# Designing an antibody against a histidine triad protein

The target is a bacterial histidine triad nucleotide-binding protein.

Target sequence: MSEITVFHKILAGEIPADKVYEDERCIVIRDIQPQAPVHLLCIPKEFIRDVSSISQETDPALLGHLLFVASQVARNEGIESSGYRLIFNCGEDSGQEVPYLHLHIIGGKKLPSLG

The site comprises a short helix near its amino terminus and neighbouring loops. The binder is an antibody variable fragment, numbered sequentially along each chain.

Starting design: VH: QVQLVQSGAEVKKPGSSVKVSCKASGYTFSTSSISWVRQAPGQGLEYLGYILINFGLTNYNDKFKGRVTITADKSTSTAYMELSSLRSEDTAVYYCARSVADDEDGALAVWGQGTMVTVSS VL: DVVMTQSPLSLPVTLGQPASISCRSSQSVDPNNGDNLLYWFQQRPGQSPRRLIYKISNRDSGVPDRFSGSGSGTDFTLKISRVEAEDVGVYYCMQSNLYGYTFGQGTKLEIK

Predicted starting complex, target first:
Amino acid sequence: MSEITVFHKILAGEIPADKVYEDERCIVIRDIQPQAPVHLLCIPKEFIRDVSSISQETDPALLGHLLFVASQVARNEGIESSGYRLIFNCGEDSGQEVPYLHLHIIGGKKLPSLG
Amino acid sequence: QVQLVQSGAEVKKPGSSVKVSCKASGYTFSTSSISWVRQAPGQGLEYLGYILINFGLTNYNDKFKGRVTITADKSTSTAYMELSSLRSEDTAVYYCARSVADDEDGALAVWGQGTMVTVSS
Amino acid sequence: DVVMTQSPLSLPVTLGQPASISCRSSQSVDPNNGDNLLYWFQQRPGQSPRRLIYKISNRDSGVPDRFSGSGSGTDFTLKISRVEAEDVGVYYCMQSNLYGYTFGQGTKLEIK
């Protein structure tokens, strides 16, 4: 049973990605199939499977850091004023395809209604 | 500057095990992968497995039926490949290779010098 | 299980002439699917393999521009526009996916 995901391989340098930000705790990459003019993924360097797997053992400072980085990258991409959506998909109904926590940063156009 | 230095040649008897080391230098070991590839005399390249070091996650070629174990020691920046239940057809040069997480990302970017393992009775 | 098939397996070439090596995968390689990648390696006599091309067509640093990779789907090609003496060796394609790596059989390039 393989737990290896595309994000594991990106973080280990096995798969190239267009990195727009990197620090000790996370990277931000461009989605290769963007759903909007700006579509980025913020990915923690520490493995978390999904939102449902967050527990007392998870460092909440890491989660806050992902949101902070997303806000900074959204500003650098020029979508701060126009607005953007931050999305964690969790589970099949959300359309989560990769079981490695990643934060979508989506903007640069009028986004469809929630739901 | 980036180097992968492997342990020396080994002569082994059938049924025994061999453990080859791969010492990395010149880069951050923990944020990369180490892969193992072998080449029997006069033959092509054959994948054995890899380890994603930061995660401790491994992938193995099913052909070896659980005979391969790949590990890494972050404190010494050294990866290991152990092949058990050796047969004469396991005689080969064993290479380690690393990924690169920069502008030239991808698998098997930098290779060690190879370790000859000879299996004979 | 991925199978990579190279042709030709032996390629005698006159110095200064072009060479072309074909690689066919049993599974499609999609550059828009980041978990399915195609690489080319060179192994000169007595040396470790050296990566030449990553992600179908990107040359590694230090690789001469006479080497180019192309292709899509299941069919890929490595071309050498003008073969030089130092190009003698064996060339391998490789497909990478989440489940591991698969090499082609190799193509031995020789000067005739």

All structures and binding outcomes here are computed, not measured.

## Trial 1

Heavy-chain Ser32 grazes target Ala12. Does changing serine 32 to leucine leave predicted binding unchanged?

Result: No, it falls sharply. No reliable pose emerges, perhaps because leucine is too bulky beside the helix.

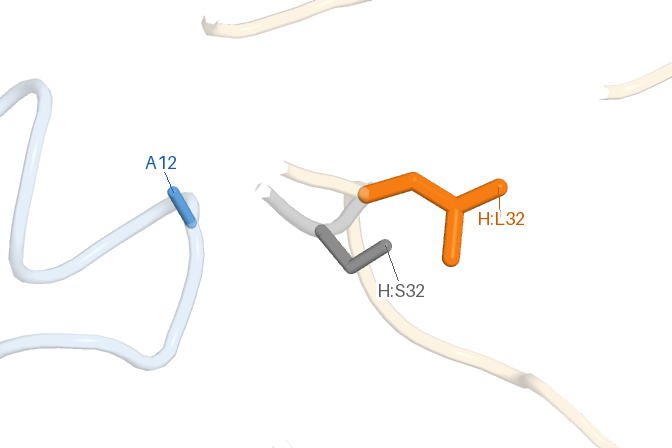
Heavy-chain serine 32 (gray) to leucine (orange), beside target Ala12 (blue). Dashes in these pictures mark polar contacts in a single prediction; the discussion ignores those that don't recur across predictions.

## Trial 2

Heavy-chain Phe55 nestles against target His8, Leu11, Phe47 and Tyr100. After changing phenylalanine 55 to asparagine, how well is the antibody expected to bind?

Result: Probably far less well. Its placement becomes uncertain; a small polar amide presumably cannot cover this largely hydrophobic patch.

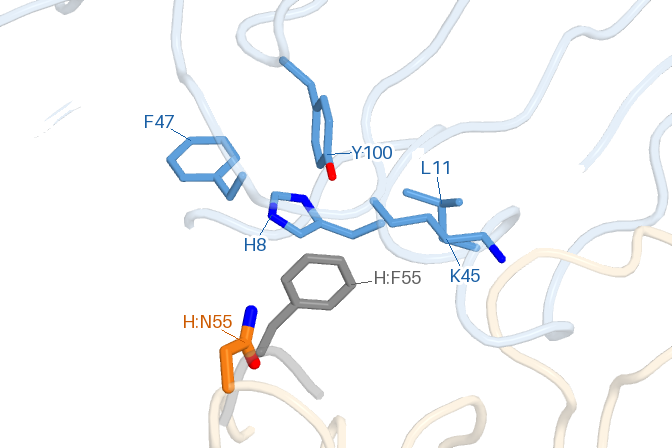
Heavy-chain phenylalanine 55 to asparagine, overlaid on the earlier pose near target His8, Leu11, Phe47 and Tyr100.

## Trial 3

Heavy-chain Ser99 hydrogen-bonds to target Ala12's backbone and touches Gly13 and Glu14; light-chain Asn97's backbone bonds to target Lys9. Does changing serine 99 to glycine and asparagine 97 to threonine raise predicted affinity?

Result: No, it greatly reduces it, leaving no dependable pose. Losing the serine hydroxyl may matter, but either replacement could be responsible.

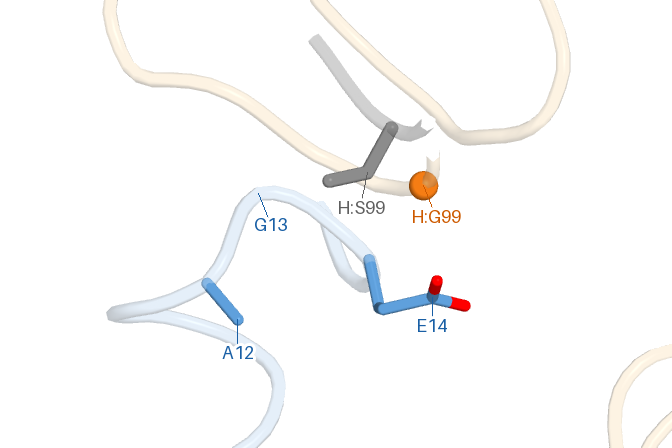
Heavy-chain serine 99 to glycine, overlaid on the earlier pose near target Ala12, Gly13 and Glu14.

## Trial 4

Heavy-chain Leu52 rests against target Ile4 and His8, and light-chain Leu98 against target Thr5. True or false: changing leucine 52 to glutamine and leucine 98 to isoleucine hardly alters modelled binding.

Result: False; it deteriorates severely, and the pose is unresolved. Glutamine may be too polar here, although isoleucine's different branching could contribute.

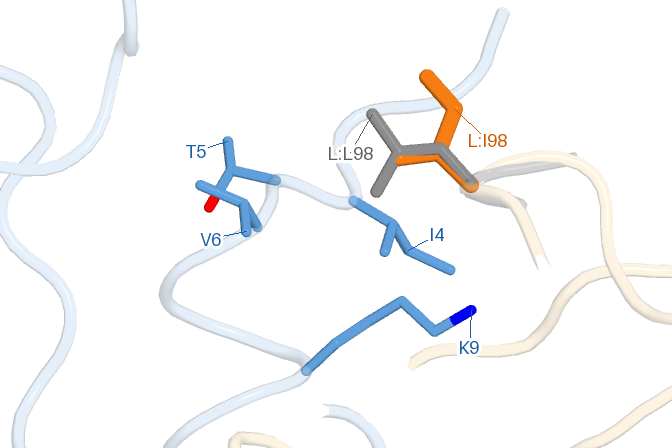
Light-chain leucine 98 to isoleucine, overlaid on the earlier pose near target Ile4, Thr5, Val6 and Lys9.

## Trial 5

Light-chain Asn33 brushes target Ile32, and light-chain Ser96 hydrogen-bonds to target Lys9. Would changing asparagine 33 to aspartate and serine 96 to alanine make predicted binding worse or better?

Result: Neither. Aspartate keeps the faint contact, while alanine loses a bond that appears dispensable. The starting sequence remains the working design.

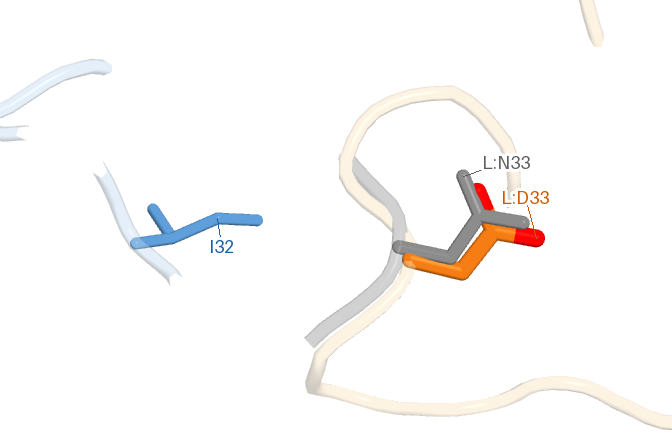
Light-chain asparagine 33 to aspartate, beside target Ile32.

## Trial 6

Heavy-chain Asp105 lies against target Pro16. Does changing aspartate 105 to phenylalanine leave computed binding unchanged?

Result: No, it goes up, and the replacement is kept. Phenylalanine also meets Pro16, whose nonpolar ring probably favors an uncharged neighbour. Heavy-chain Asp102 gains a salt bridge to target Lys19, although light-chain Tyr39 loses its bond to target Glu14's backbone.

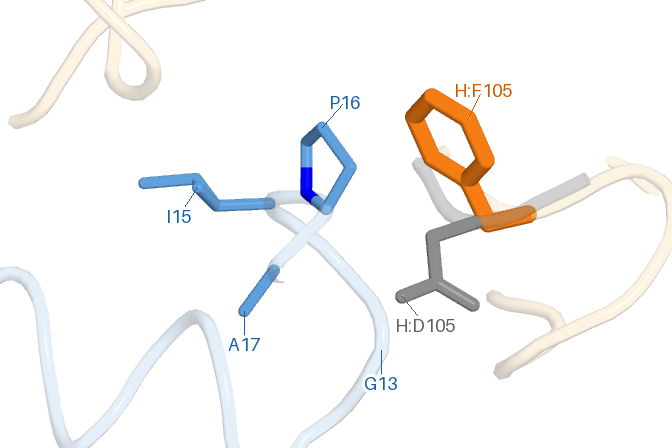
Heavy-chain aspartate 105 to phenylalanine, near target Ile15 and Pro16.

## Trial 7

Heavy-chain Asn54 just reaches target Lys45. After changing asparagine 54 to arginine, how well is the antibody predicted to bind?

Result: Probably better, so Arg54 joins the working design. It lies against Lys45, and the added packing apparently outweighs repulsion between the positive charges.

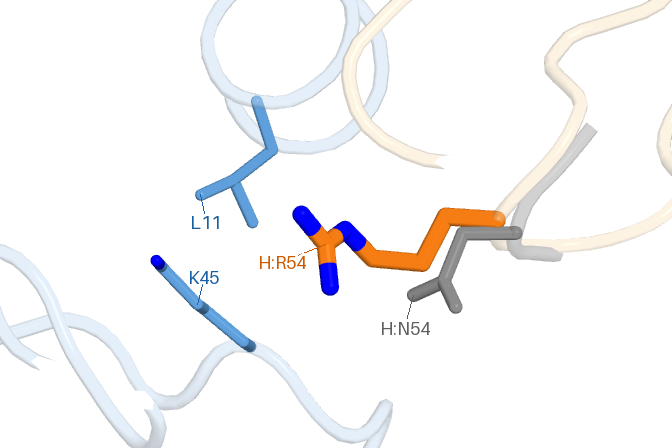
Heavy-chain asparagine 54 to arginine, near target Leu11 and Lys45.

## Trial 8

Heavy-chain Phe105 contacts target Pro16; light-chain Asn33 now has no lasting target contact. Does changing phenylalanine 105 to glycine and asparagine 33 to aspartate raise predicted affinity?

Result: Yes, and both are kept. Gly105 only skims target Gly13 and Pro16, and Asp33 finds no steady partner. However, heavy-chain Ala101's backbone now bonds to target Lys19, and light-chain Leu37 meets target Ile15. Glycine may let the loop settle, suggesting that shedding Asp105's charge matters more than adding a ring, though neither replacement is isolated.

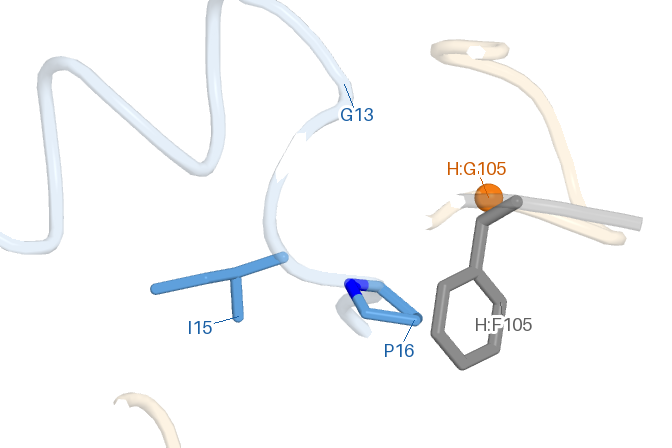
Heavy-chain phenylalanine 105 to glycine, near target Gly13, Ile15 and Pro16.

## Trial 9

Heavy-chain Asp103 has no stable target partner; light-chain Gly34 grazes target Ile15 and Ile32. True or false: changing aspartate 103 to lysine and glycine 34 to proline hardly alters modelled binding.

Result: False; it improves, and both carry forward. Pro34 fits against target Val6 and Ile32, while Lys103 brushes target Pro16, Ala17 and Asp18. Light-chain Asp35 and Lys55 gain packing against target Lys9 and Pro16, respectively. Hydrophobic contact, a positive charge near Asp18, or both may help.

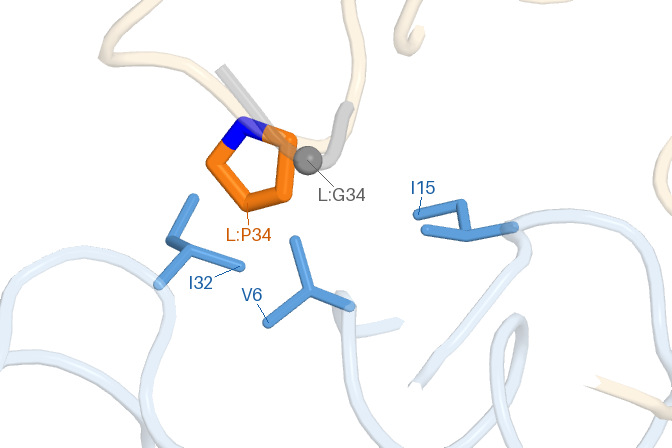
Light-chain glycine 34 to proline, near target Val6, Ile15 and Ile32.

## Trial 10

Heavy-chain Tyr50 now hydrogen-bonds to target Lys9, and heavy-chain Phe55 covers its hydrophobic patch. Would changing tyrosine 50 to isoleucine and phenylalanine 55 to proline make predicted binding worse or better?

Result: Worse. Ile50 trades the bond for contact with target Glu14, and Pro55 retains only target His8. Either loss could explain the decline.

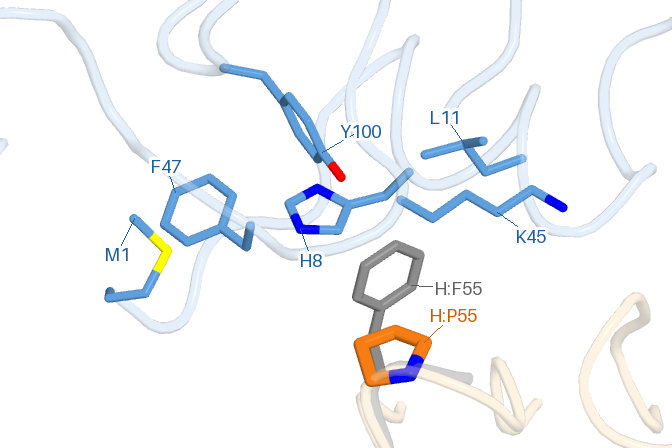
Heavy-chain phenylalanine 55 to proline, near target His8, Leu11, Phe47 and Tyr100.

## Trial 11

Heavy-chain Arg54 leans on target Lys45, and heavy-chain Gly106 shares a backbone hydrogen bond with target Gly13. Does changing arginine 54 to tyrosine and glycine 106 to serine leave computed binding unchanged?

Result: No, it drops steeply, with no trustworthy pose. Serine may crowd the paired backbones, or tyrosine may substitute poorly for arginine.

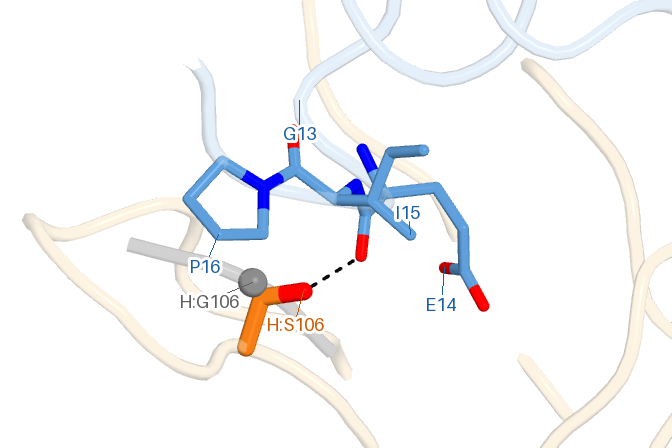
Heavy-chain glycine 106 to serine, near target Gly13 through Pro16.

## Trial 12

Heavy-chain Lys103 skims target Pro16 through Asp18, and light-chain Tyr39 grazes target Glu14. After changing lysine 103 to phenylalanine and tyrosine 39 to histidine, how well is the antibody expected to bind?

Result: Probably less well. Phe103 presses against target Ala17 and Asp18, while His39 loses steady contact. A nonpolar ring may suit acidic Asp18 poorly, but losing Tyr39 could also matter.

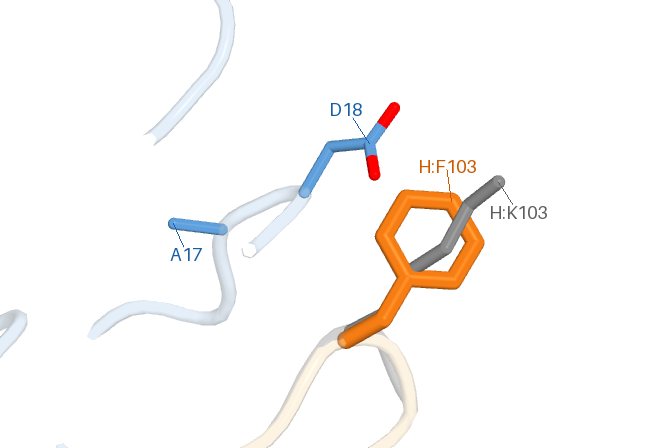
Heavy-chain lysine 103 to phenylalanine, beside target Ala17 and Asp18.

## Trial 13

Heavy-chain Ser35 lightly contacts target Glu14, and heavy-chain Phe55 occupies the hydrophobic patch. Does changing serine 35 to tyrosine and phenylalanine 55 to arginine raise predicted affinity?

Result: No, it greatly reduces it, and no convincing pose remains. Tyrosine may crowd Glu14, and arginine's charge probably mismatches the patch.

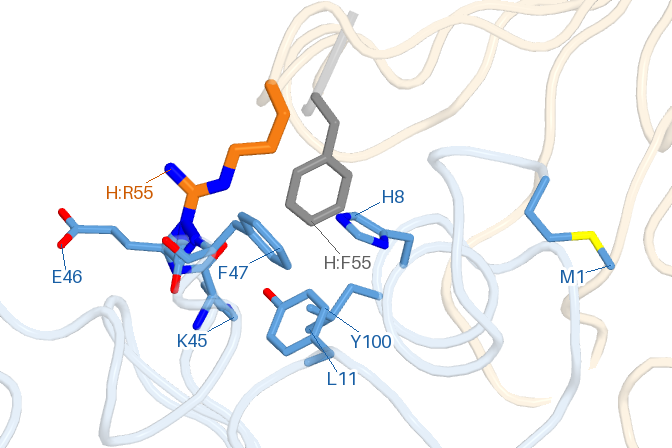
Heavy-chain phenylalanine 55 to arginine, overlaid on the earlier pose near target His8, Leu11, Phe47 and Tyr100.

## Trial 14

Heavy-chain Ser99 still bonds to target Ala12 and touches Gly13 and Glu14. True or false: changing serine 99 to asparagine hardly alters modelled binding.

Result: False; it deteriorates severely, despite new hydrogen bonds to Glu14. Heavy-chain Ala101 and Gly106 lose their backbone bonds to the target, and heavy-chain Arg54 loses its packing. The larger side chain probably shifts the interface.

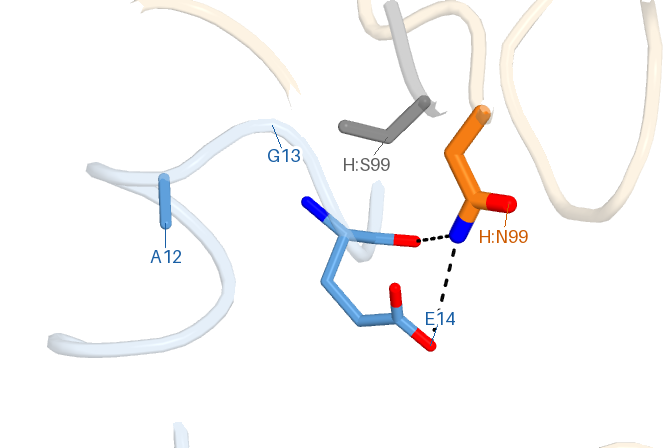
Heavy-chain serine 99 to asparagine, near target Ala12, Gly13 and Glu14.

## Trial 15

Light-chain Asp35 forms a salt bridge with target Lys9 and touches Ile15. Would changing aspartate 35 to serine make predicted binding worse or better?

Result: Neither, so Asp35 stays. Serine only brushes target Val6 and Ile15, but new contacts may compensate: heavy-chain Tyr50 with target Ile4, and light-chain Leu98 with target Thr5.

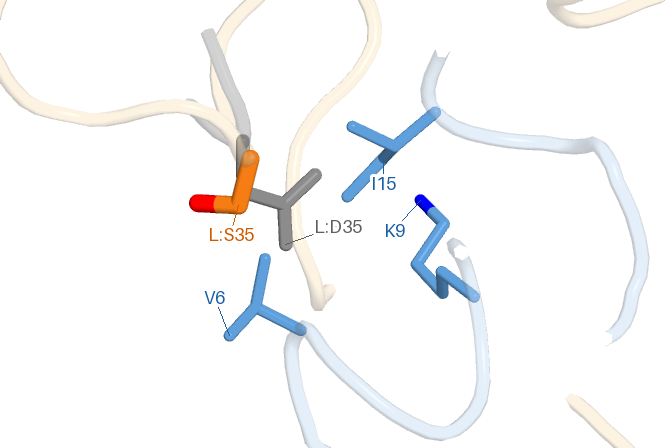
Light-chain aspartate 35 to serine, near target Val6, Lys9 and Ile15.

## Trial 16

Heavy-chain Tyr50 and Ser99 hydrogen-bond to target Lys9 and Ala12, respectively. Does changing tyrosine 50 to isoleucine and serine 99 to tryptophan leave computed binding unchanged?

Result: No, it plunges, and the pose is uncertain. Tryptophan probably overfills a space that accommodates even asparagine poorly, though isoleucine may add to the damage.

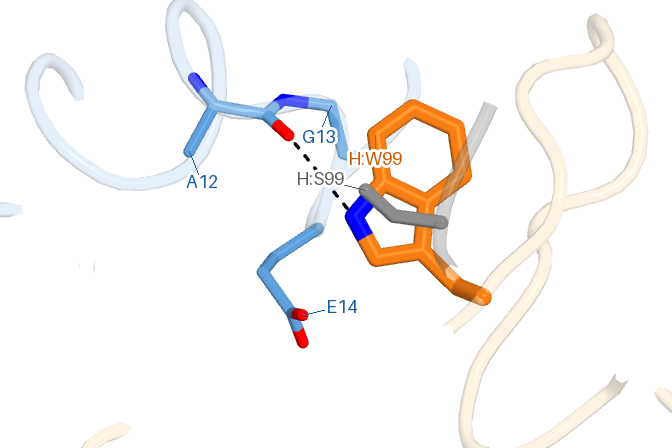
Heavy-chain serine 99 to tryptophan, near target Ala12, Gly13 and Glu14.

## Trial 17

Heavy-chain Arg54 contacts target Lys45; light-chain Asp35 engages target Lys9 and Ile15. After changing arginine 54 to asparagine and aspartate 35 to serine, how well is the antibody predicted to bind?

Result: Probably far less well. Asn54 scarcely reaches Lys45, Ser35 merely grazes Ile15, and light-chain Lys55 leaves target Pro16. Since Ser35 alone is tolerated, losing arginine is the likely cause, possibly compounded by the missing salt bridge.

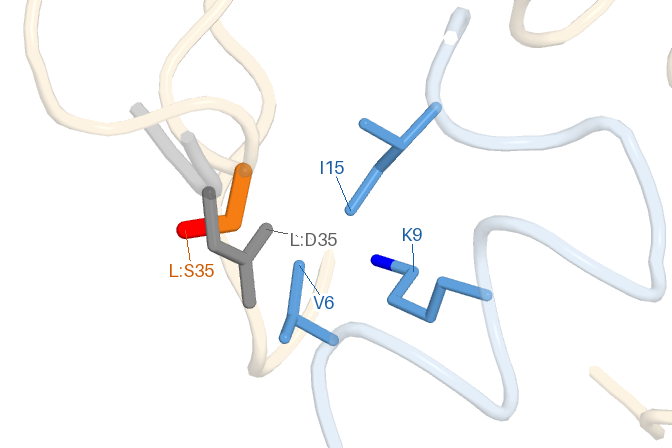
Light-chain aspartate 35 to serine, near target Val6, Lys9 and Ile15.

## The final design

The working design from trial 9 is the best overall, with a confidently modelled interface and far better predicted binding than the start. It carries heavy-chain Arg54, Lys103 and Gly105, and light-chain Asp33 and Pro34.

Final design: VH: QVQLVQSGAEVKKPGSSVKVSCKASGYTFSTSSISWVRQAPGQGLEYLGYILIRFGLTNYNDKFKGRVTITADKSTSTAYMELSSLRSEDTAVYYCARSVADKEGGALAVWGQGTMVTVSS VL: DVVMTQSPLSLPVTLGQPASISCRSSQSVDPNDPDNLLYWFQQRPGQSPRRLIYKISNRDSGVPDRFSGSGSGTDFTLKISRVEAEDVGVYYCMQSNLYGYTFGQGTKLEIK

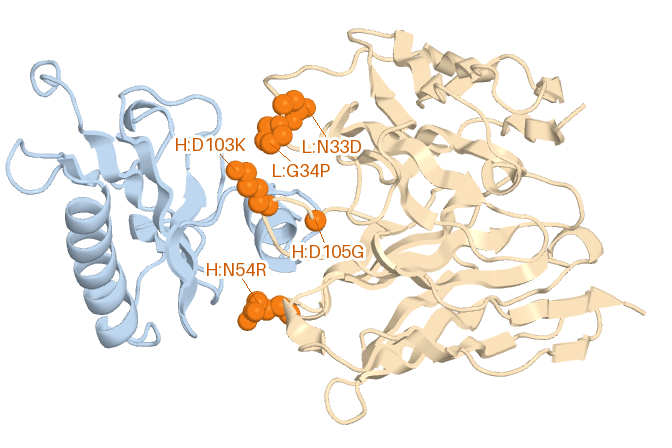
The final complex, with the target pale blue, the binder pale orange and changed side chains as orange spheres.

## What this target wants

On the heavy chain, the predictions favor aromatic Phe55 on the patch around target Leu11, nonpolar Leu52 against target Ile4 and His8, and long Arg54 beside target Lys45. Target Ala12 through Glu14 appears to need small partners: heavy-chain Ser99 with its hydroxyl, and Gly106 with its backbone bond. Heavy-chain Ser33 and light-chain Tyr101 also bond to target Glu14, but remain untested.

Paired replacements more tentatively favor flexible Gly105 and positive Lys103 on the heavy chain, and light-chain Pro34 against target Val6 and Ile32. The predictions argue against polar residues at heavy-chain position 55 and added bulk at heavy-chain positions 32 and 99, even when that bulk brings new hydrogen bonds.